Refining a minibinder against the RRM domain of yeast HRB1

The target is an RNA recognition motif (RRM) domain of HRB1, a serine/arginine-type shuttling mRNA binding protein from Saccharomyces cerevisiae. All structures and outcomes described here are computed predictions, not laboratory measurements.

Target sequence: HEVIVKNLPASVNWQALKDIFKECGNVAHADVELDGDGVSTGSGTVSFYDIKDLHRAIEKYNGYSIEGNVLDVKSKES

Starting design: QSALERLRRRFFRVEFRNYGSNIRRDLRGIRRRVRRRNPGASKAEIRRLIRRERAAYLQQVYDSFEDDFEEFLAQQ

Predicted structure:
């Protein structure tokens, strides 16, 4: 049960992404994609153990603004 | 007490398994960044800087997992 998160601020690493999405439920894994220089692309993934937490994450964070960046949160497989 | 220590060890083992590729990637990133930022430094200086930054990074990872474990316990 994964979401793709886009438009993350550069300050959000995988640990911060995990912390943000823990409000929605038990996070199984969180990662931020890095380019060849180790810089965040602004894209990441978060997986949950329970599908209900995935739905809660989309409802809470899609369109949410962090540091002026409006997040795009969608299910990976829909 | 002893049960808590076993539970903590299992929790950390799972976290390190789940995030191992992230951690290894970040450790490689530290190596590359230190080399880029110190082009005139000796091999010994580069090794020392990498070791220092990697130790600090790993301590941060352990602290983050410890916070997660404490939250896990609070929810039991």
């Amino acid at each position: 049960h994964e979401v793709i998160v886009k438009n993350l601020p550069a300050s959000v690493n995988w640990q911060a992404l995990k912390d943000i999405f823990k409000e929605c439920g038990n996070v199984a894994h969180a990662d931020v994609e890095l380019d060849g220089d180790g810089v965040s692309t602004g894209s990441g993934t978060v997986s949950f153990y329970d599908i209900k937490d995935l739905h809660r994450a989309i409802e809470k964070y899609n369109g949410y603004s962090i540091e002026g960046n409006v997040l795009d949160v969608k299910s990976k497989e829909s | 007490q002893s049960a808590l220590e076993r539970l903590r060890r299992r929790f950390f083992r799972v976290e390190f398994r789940n995030y191992g590729s992230n951690i290894r990637r970040d450790l490689r990133g530290i190596r590359r960044r230190v080399r880029r930022r110190n082009p005139g430094a000796s091999k010994a200086e580069i090794r020392r800087l990498i070791r220092r930054e990697r130790a600090a990074y790993l301590q941060q990872v352990y602290d983050s997992f410890e916070d997660d474990f404490e939250e896990f316990l609070a929810q039991q």

The 76-residue binder meets the target with two helices. On the first, Tyr19 lies among the target's Trp14, Lys18, His29 and Ala30. Binder Asn22 hydrogen-bonds to the target's Ala30 backbone and Asp31, while binder Arg25 forms a salt bridge with that same aspartate. The binder's Ile23, Asp26, Val61 and Phe65 gather around target Trp14, and its Glu15, Asp68 and Glu71 pair with target Lys18 or Lys22. This design is the current lead at the outset.

1. The mutant Y19T, D26S, Q75A ranks far lower than the current lead. It cannot be placed reliably on the target, so its contacts are unknown. Removing the binder's Tyr19 ring or shortening Asp26, which hydrogen-bonds to target Trp14, seems more likely to matter than losing the peripheral Gln75.

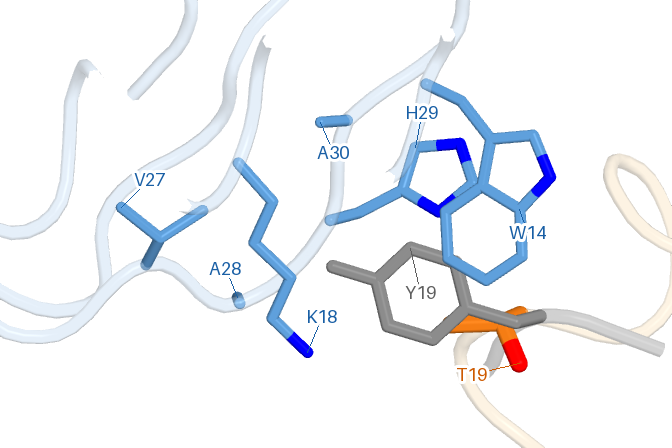
Y19T is shown with the old side chain in gray, the new one in orange, and target residues including Trp14, Lys18, His29 and Ala30 in blue. These views use one predicted model apiece and draw its polar contacts as dashes; only those that persist from model to model count as bonds in the text.

2. Together, Y19F, R25Q and Q75M are predicted to impair binding. Binder Phe19 keeps the ring contacts but cannot hydrogen-bond to the target's Ala30 backbone. Neutral Gln25 gives up the salt bridge to target Asp31, and Met75 finds no lasting partner. Either polar loss could explain the result.

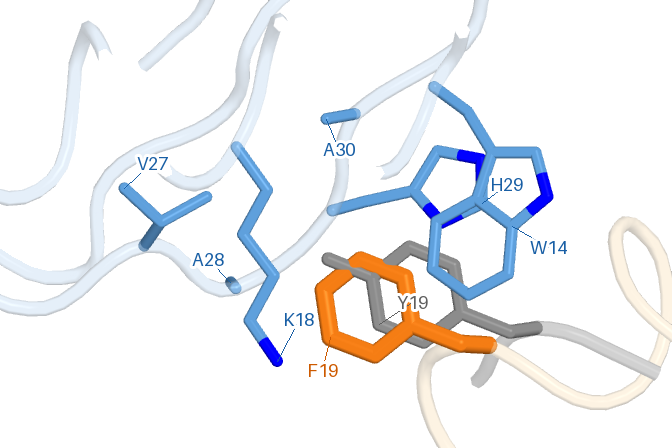
Y19F is shown beside target Trp14, Lys18, His29 and Ala30.

3. Y19I alone ranks far worse, and no dependable binding arrangement emerges. Isoleucine is hydrophobic, but its short, branched shape probably cannot stand in for a flat ring between target Trp14, Lys18 and His29.

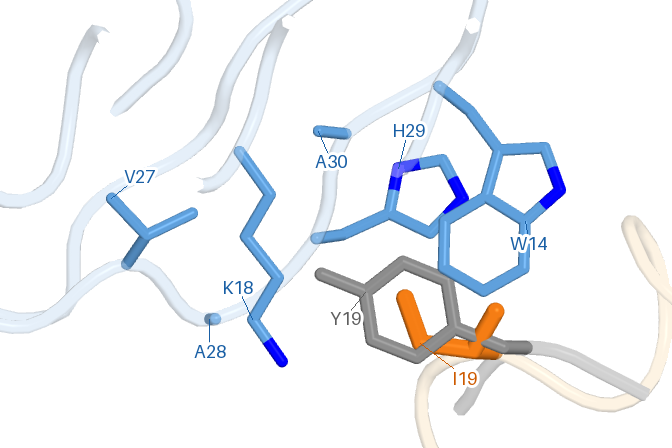
Y19I appears among target Trp14, Lys18, His29 and Ala30.

4. With E15L, R25K and V61A, predicted affinity is much lower. Binder Leu15 loses the salt bridge to target Lys18, and the small Ala61 no longer reaches target Trp14. Lys25 still pairs with target Asp31 but stops resting against target Leu34. The cost cannot be divided among these losses.

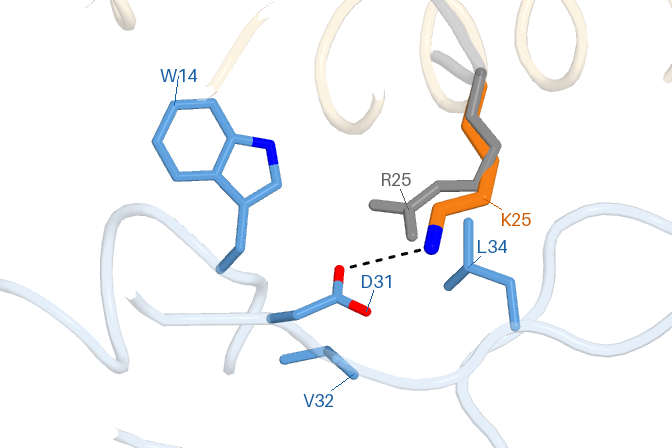
R25K is drawn with target Trp14, Asp31, Val32 and Leu34.

5. The combination N22V, I23L, R25V, V61R is predicted to be strongly deleterious. Its placement is uncertain, leaving only chemical inference. Valines cannot reproduce the polar bonds of binder Asn22 and Arg25, and Arg61 brings a charge to a nonpolar contact with target Trp14.

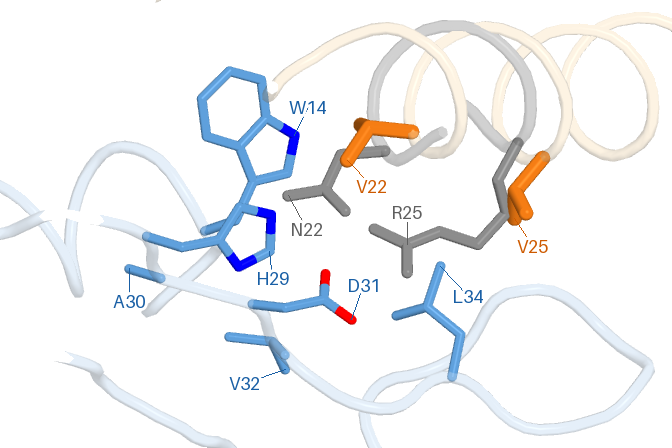
N22V and R25V are overlaid on the earlier design's pose, near target Trp14, Ala30, Asp31 and Leu34.

6. A mutant carrying Y19F, N22S and S64E ranks lower. Binder Phe19 again lacks the bond to target Ala30, while Ser22 retains asparagine's hydrogen bonds with less packing. Binder Glu64 gains a salt bridge to target Lys18 but sits near target Asp19, where repulsion may offset the gain.

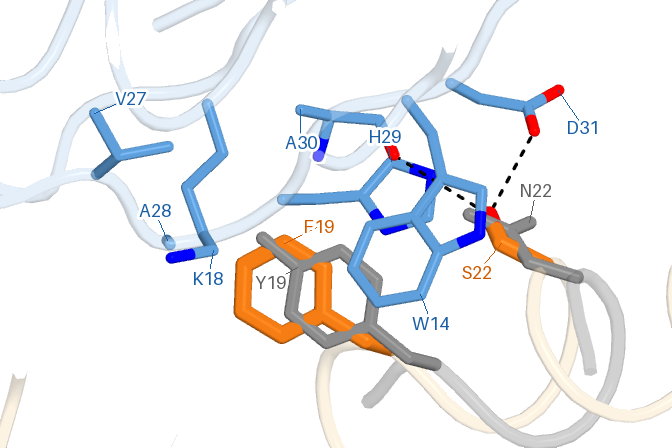
Y19F and N22S are shown with target Trp14, Lys18, Ala30 and Asp31.

7. R25Y by itself is predicted to impair binding severely. The tyrosine reaches target Leu34 and Gly38, even bonding to the latter's backbone, but the salt bridge to target Asp31 disappears. Binder Asn22 also loses its bond to target Ala30. New loop contacts apparently cannot repay a weaker hold on the strand.

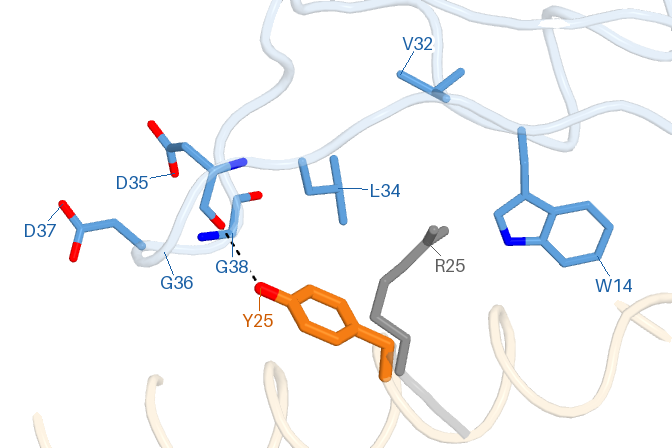
R25Y appears beside the target segment from Leu34 to Gly38.

8. G29V ranks higher, and this mutant becomes the current lead. Where glycine makes no lasting contact, valine rests against target Gly38, and binder Arg25 gains a hydrogen bond to the target's Val32 backbone. The replacement probably helps by filling space beside the loop, and removing a glycine may also steady the helix.

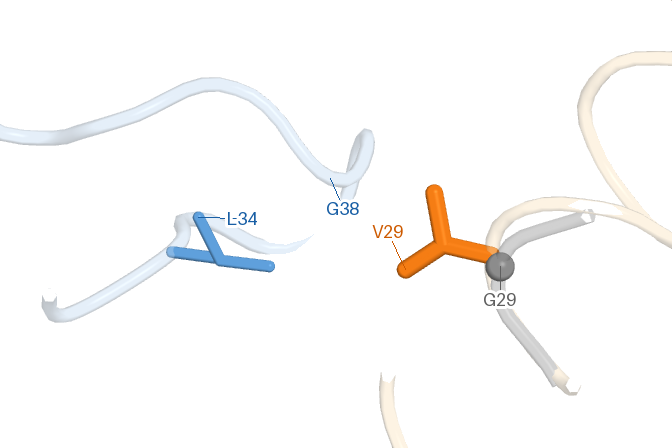
G29V is drawn with target Leu34 and Gly38.

9. Introducing V14I, N22Q, D26E and V29K gives a far lower predicted affinity. The longer binder residues Gln22 and Glu26 lose hydrogen bonds to target Asp31 and Trp14, respectively, suggesting that reach matters even when chemistry is conserved. Binder Lys29 only grazes the loop, and Ile14 stays out of contact. New hydrogen bonds elsewhere do not compensate.

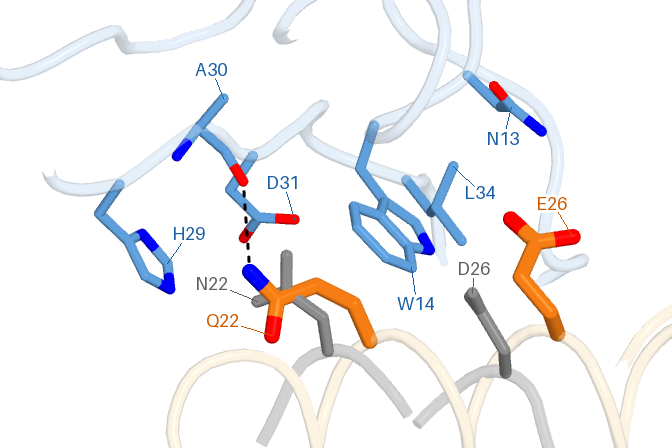
N22Q and D26E are shown near target Asn13, Trp14, His29, Ala30 and Asp31.

10. The mutant Y19A, R25Y, D68G ranks far worse and has no reliable placement. It removes the Tyr19 ring, repeats a replacement that is deleterious alone, and deletes the carboxylate that pairs with target Lys18 and Lys22. All three may contribute.

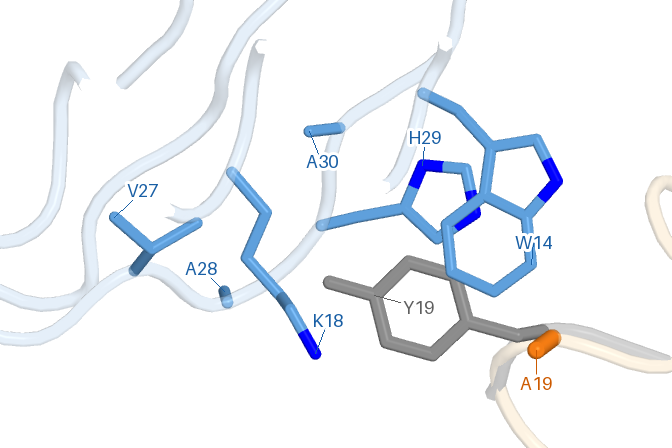
Y19A is overlaid on the earlier design's pose, among target Trp14, Lys18, His29 and Ala30.

11. D67R is predicted to be neutral, so the current lead stays. Binder Asp67 has no stable partner, whereas arginine forms a salt bridge with target Asp19. Surface ion pairs often gain little over contact with water, which may be the case here.

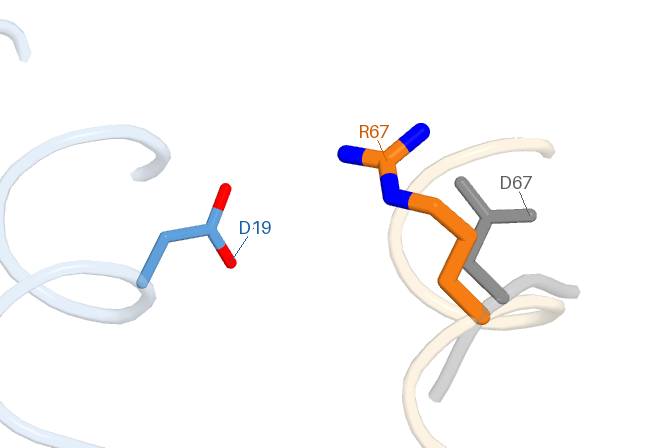
D67R is shown with target Asp19.

12. F12I, S21G and R52E together are predicted to improve binding, and all three are carried forward. None of these positions holds a steady contact with the target before or after. Elsewhere, binder Asn18 gains a hydrogen bond to the target's Ala28 backbone, and binder Gln60 to target Gln15. A subtle repositioning is possible, but the contacts do not reveal which replacement helps.

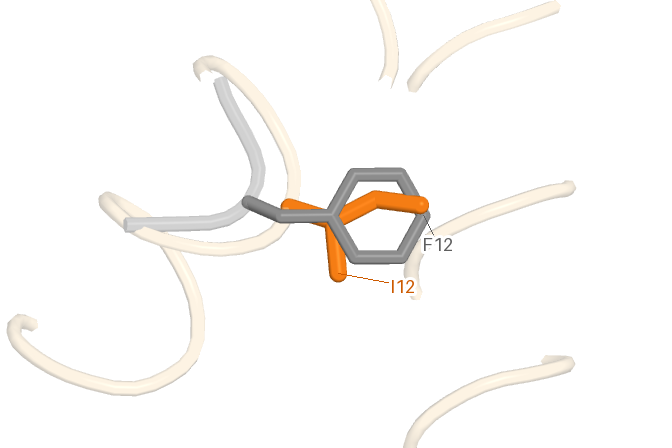
F12I is shown with no target residue close enough to draw.

13. With F16E, Q60S and D67R, the mutant ranks about level with the current lead and is not kept. Binder Ser60 preserves the bond to target Gln15, Arg67 pairs with target Asp19, and Glu16 has no partner. Other gains may be balanced by losses, including binder Phe65's contact with target Trp14.

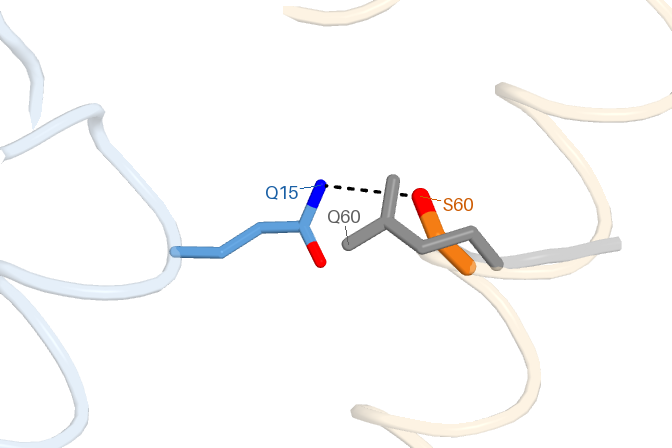
Q60S is drawn beside target Gln15.

14. The set Q60S, S64L, D67R, F72W is predicted to be beneficial and joins the current lead. Binder Leu64 trades serine's hydrogen bond to target Lys18 for packing against target Trp14 and Gln15, and binder Tyr57 gains a bond to that tryptophan. Ser60 and Arg67 find the same partners as in the previous mutant, while Trp72 stays off the interface. Nonpolar cover from Leu64 is a plausible cause, though no mutant isolates it.

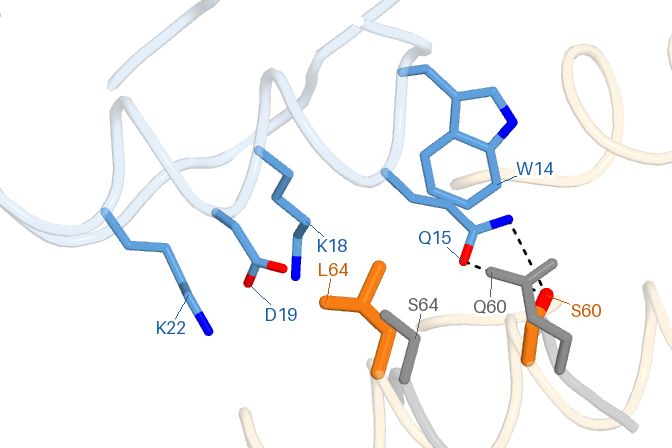
S64L and Q60S appear with target Trp14, Gln15, Lys18, Asp19 and Lys22.

15. Predicted affinity is far lower with N22Y alone. The tyrosine still lies against target Trp14 and Asp31, but the hydrogen bonds to the target's Ala30 backbone and Asp31 are gone. This site appears to suit a compact polar group better than a bulky ring.

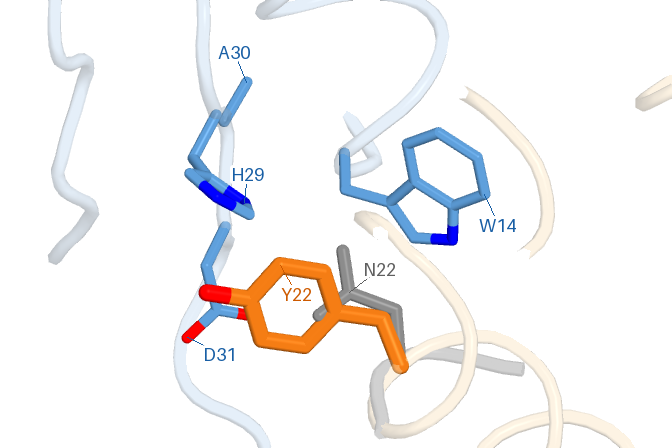
N22Y is shown among target Trp14, His29, Ala30 and Asp31.

16. Combining N22D, V29F and R67F yields a mutant that ranks worse. Binder Asp22 exchanges asparagine's hydrogen bonds for one to target His29 and puts a negative charge beside target Asp31. Phe29 covers more of the target loop, while Phe67 swaps its salt bridge for contact with target Lys22. The electrostatic costs may outweigh the added packing.

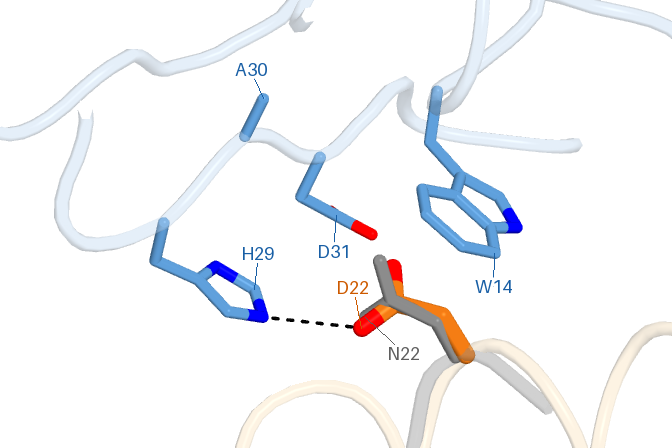
N22D is drawn with target Trp14, His29, Ala30 and Asp31.

17. R25M, R36W and D68N are jointly predicted to impair binding greatly. Binder Met25 loses the links to target Asp31 and Val32, and Asn68 offers a hydrogen bond to target Lys18 in place of salt bridges to Lys18 and Lys22. Binder position 36 is marginal to the interface, so the lost ion pairs are the likelier cause.

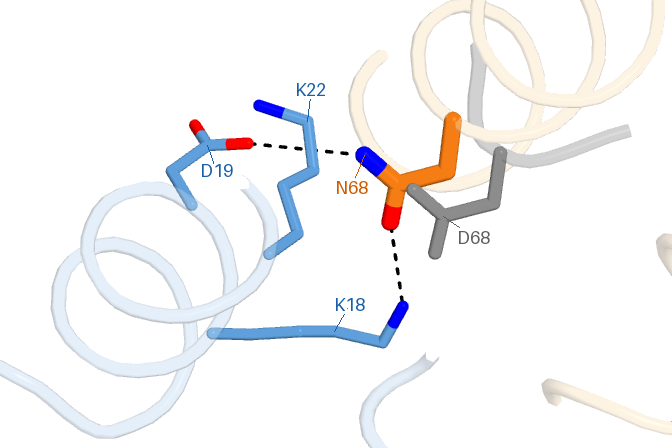
D68N appears beside target Lys18, Asp19 and Lys22.

18. The mutant N18F, N22I, D68E ranks lower. Binder Phe18 touches target His29 without the earlier backbone hydrogen bond, and Ile22 likewise provides packing without polar bonds. Since Glu68 keeps the salt bridges to target Lys18 and Lys22, the losses along the strand are the more probable explanation.

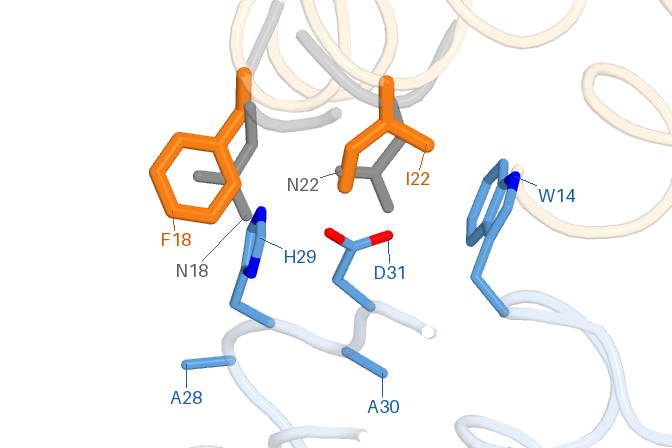
N22I and N18F are shown with target Trp14, Ala28, His29, Ala30 and Asp31.

19. I23E, D26S, R36H and F65L are predicted to be highly deleterious in combination. No trustworthy complex results. Binder positions 23, 26 and 65 all border target Trp14 in the current lead, so adding a charge and shrinking two side chains there may disrupt its pocket.

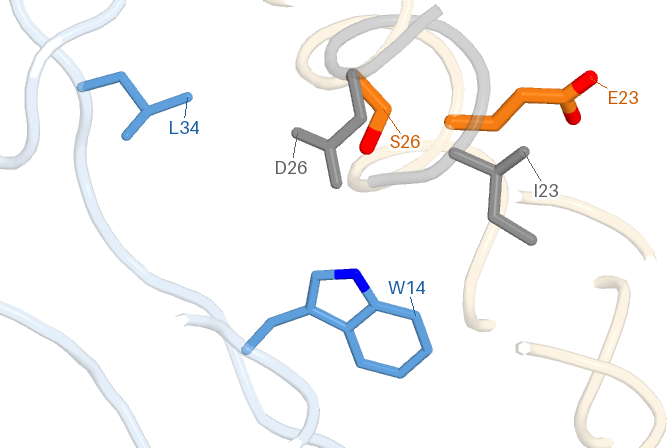
D26S and I23E are drawn near target Trp14 and Leu34.

The best design overall is mutant 14, which carries F12I, S21G, G29V, R52E, Q60S, S64L, D67R and F72W. It ranks far higher than the starting design, and its interface is predicted with confidence.

Final design: QSALERLRRRFIRVEFRNYGGNIRRDLRVIRRRVRRRNPGASKAEIRRLIREERAAYLQSVYDLFERDFEEWLAQQ

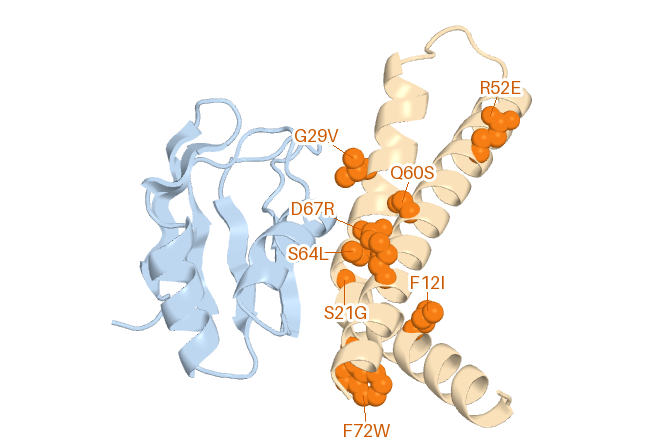
The whole final complex shows the target in pale blue and the binder in pale orange, with side chains that differ from the start as orange spheres.

The predictions favor a binder that surrounds target Trp14. The binder's Tyr19, Val61, Leu64 and Phe65 supply aromatic and nonpolar surface, while its Asp26 and Tyr57 supply hydrogen bonds. Position 19 appears to need a ring. The value of its hydroxyl is less clear, because phenylalanine appears only alongside other replacements and the bond to target Ala30 is absent from the final design.

Along the target strand from His29 to Val32, they favor precisely placed polar groups: binder Asn18, a compact Asn22, and an Arg25 that both pairs with target Asp31 and lies against target Leu34. Valine at binder position 29 usefully extends the interface to target Gly38. Facing target Lys18 and Lys22, the favored design keeps acidic side chains at positions 68 and 71, although the latter is never varied.

The predictions argue against non-aromatic residues at binder position 19, bulky, nonpolar or acidic ones at 22, and loss of charge at 25, 26 or 68, though much of that evidence comes from combined replacements. They favor adding modest nonpolar contact at the rim while preserving the central hydrogen bonds and salt bridges.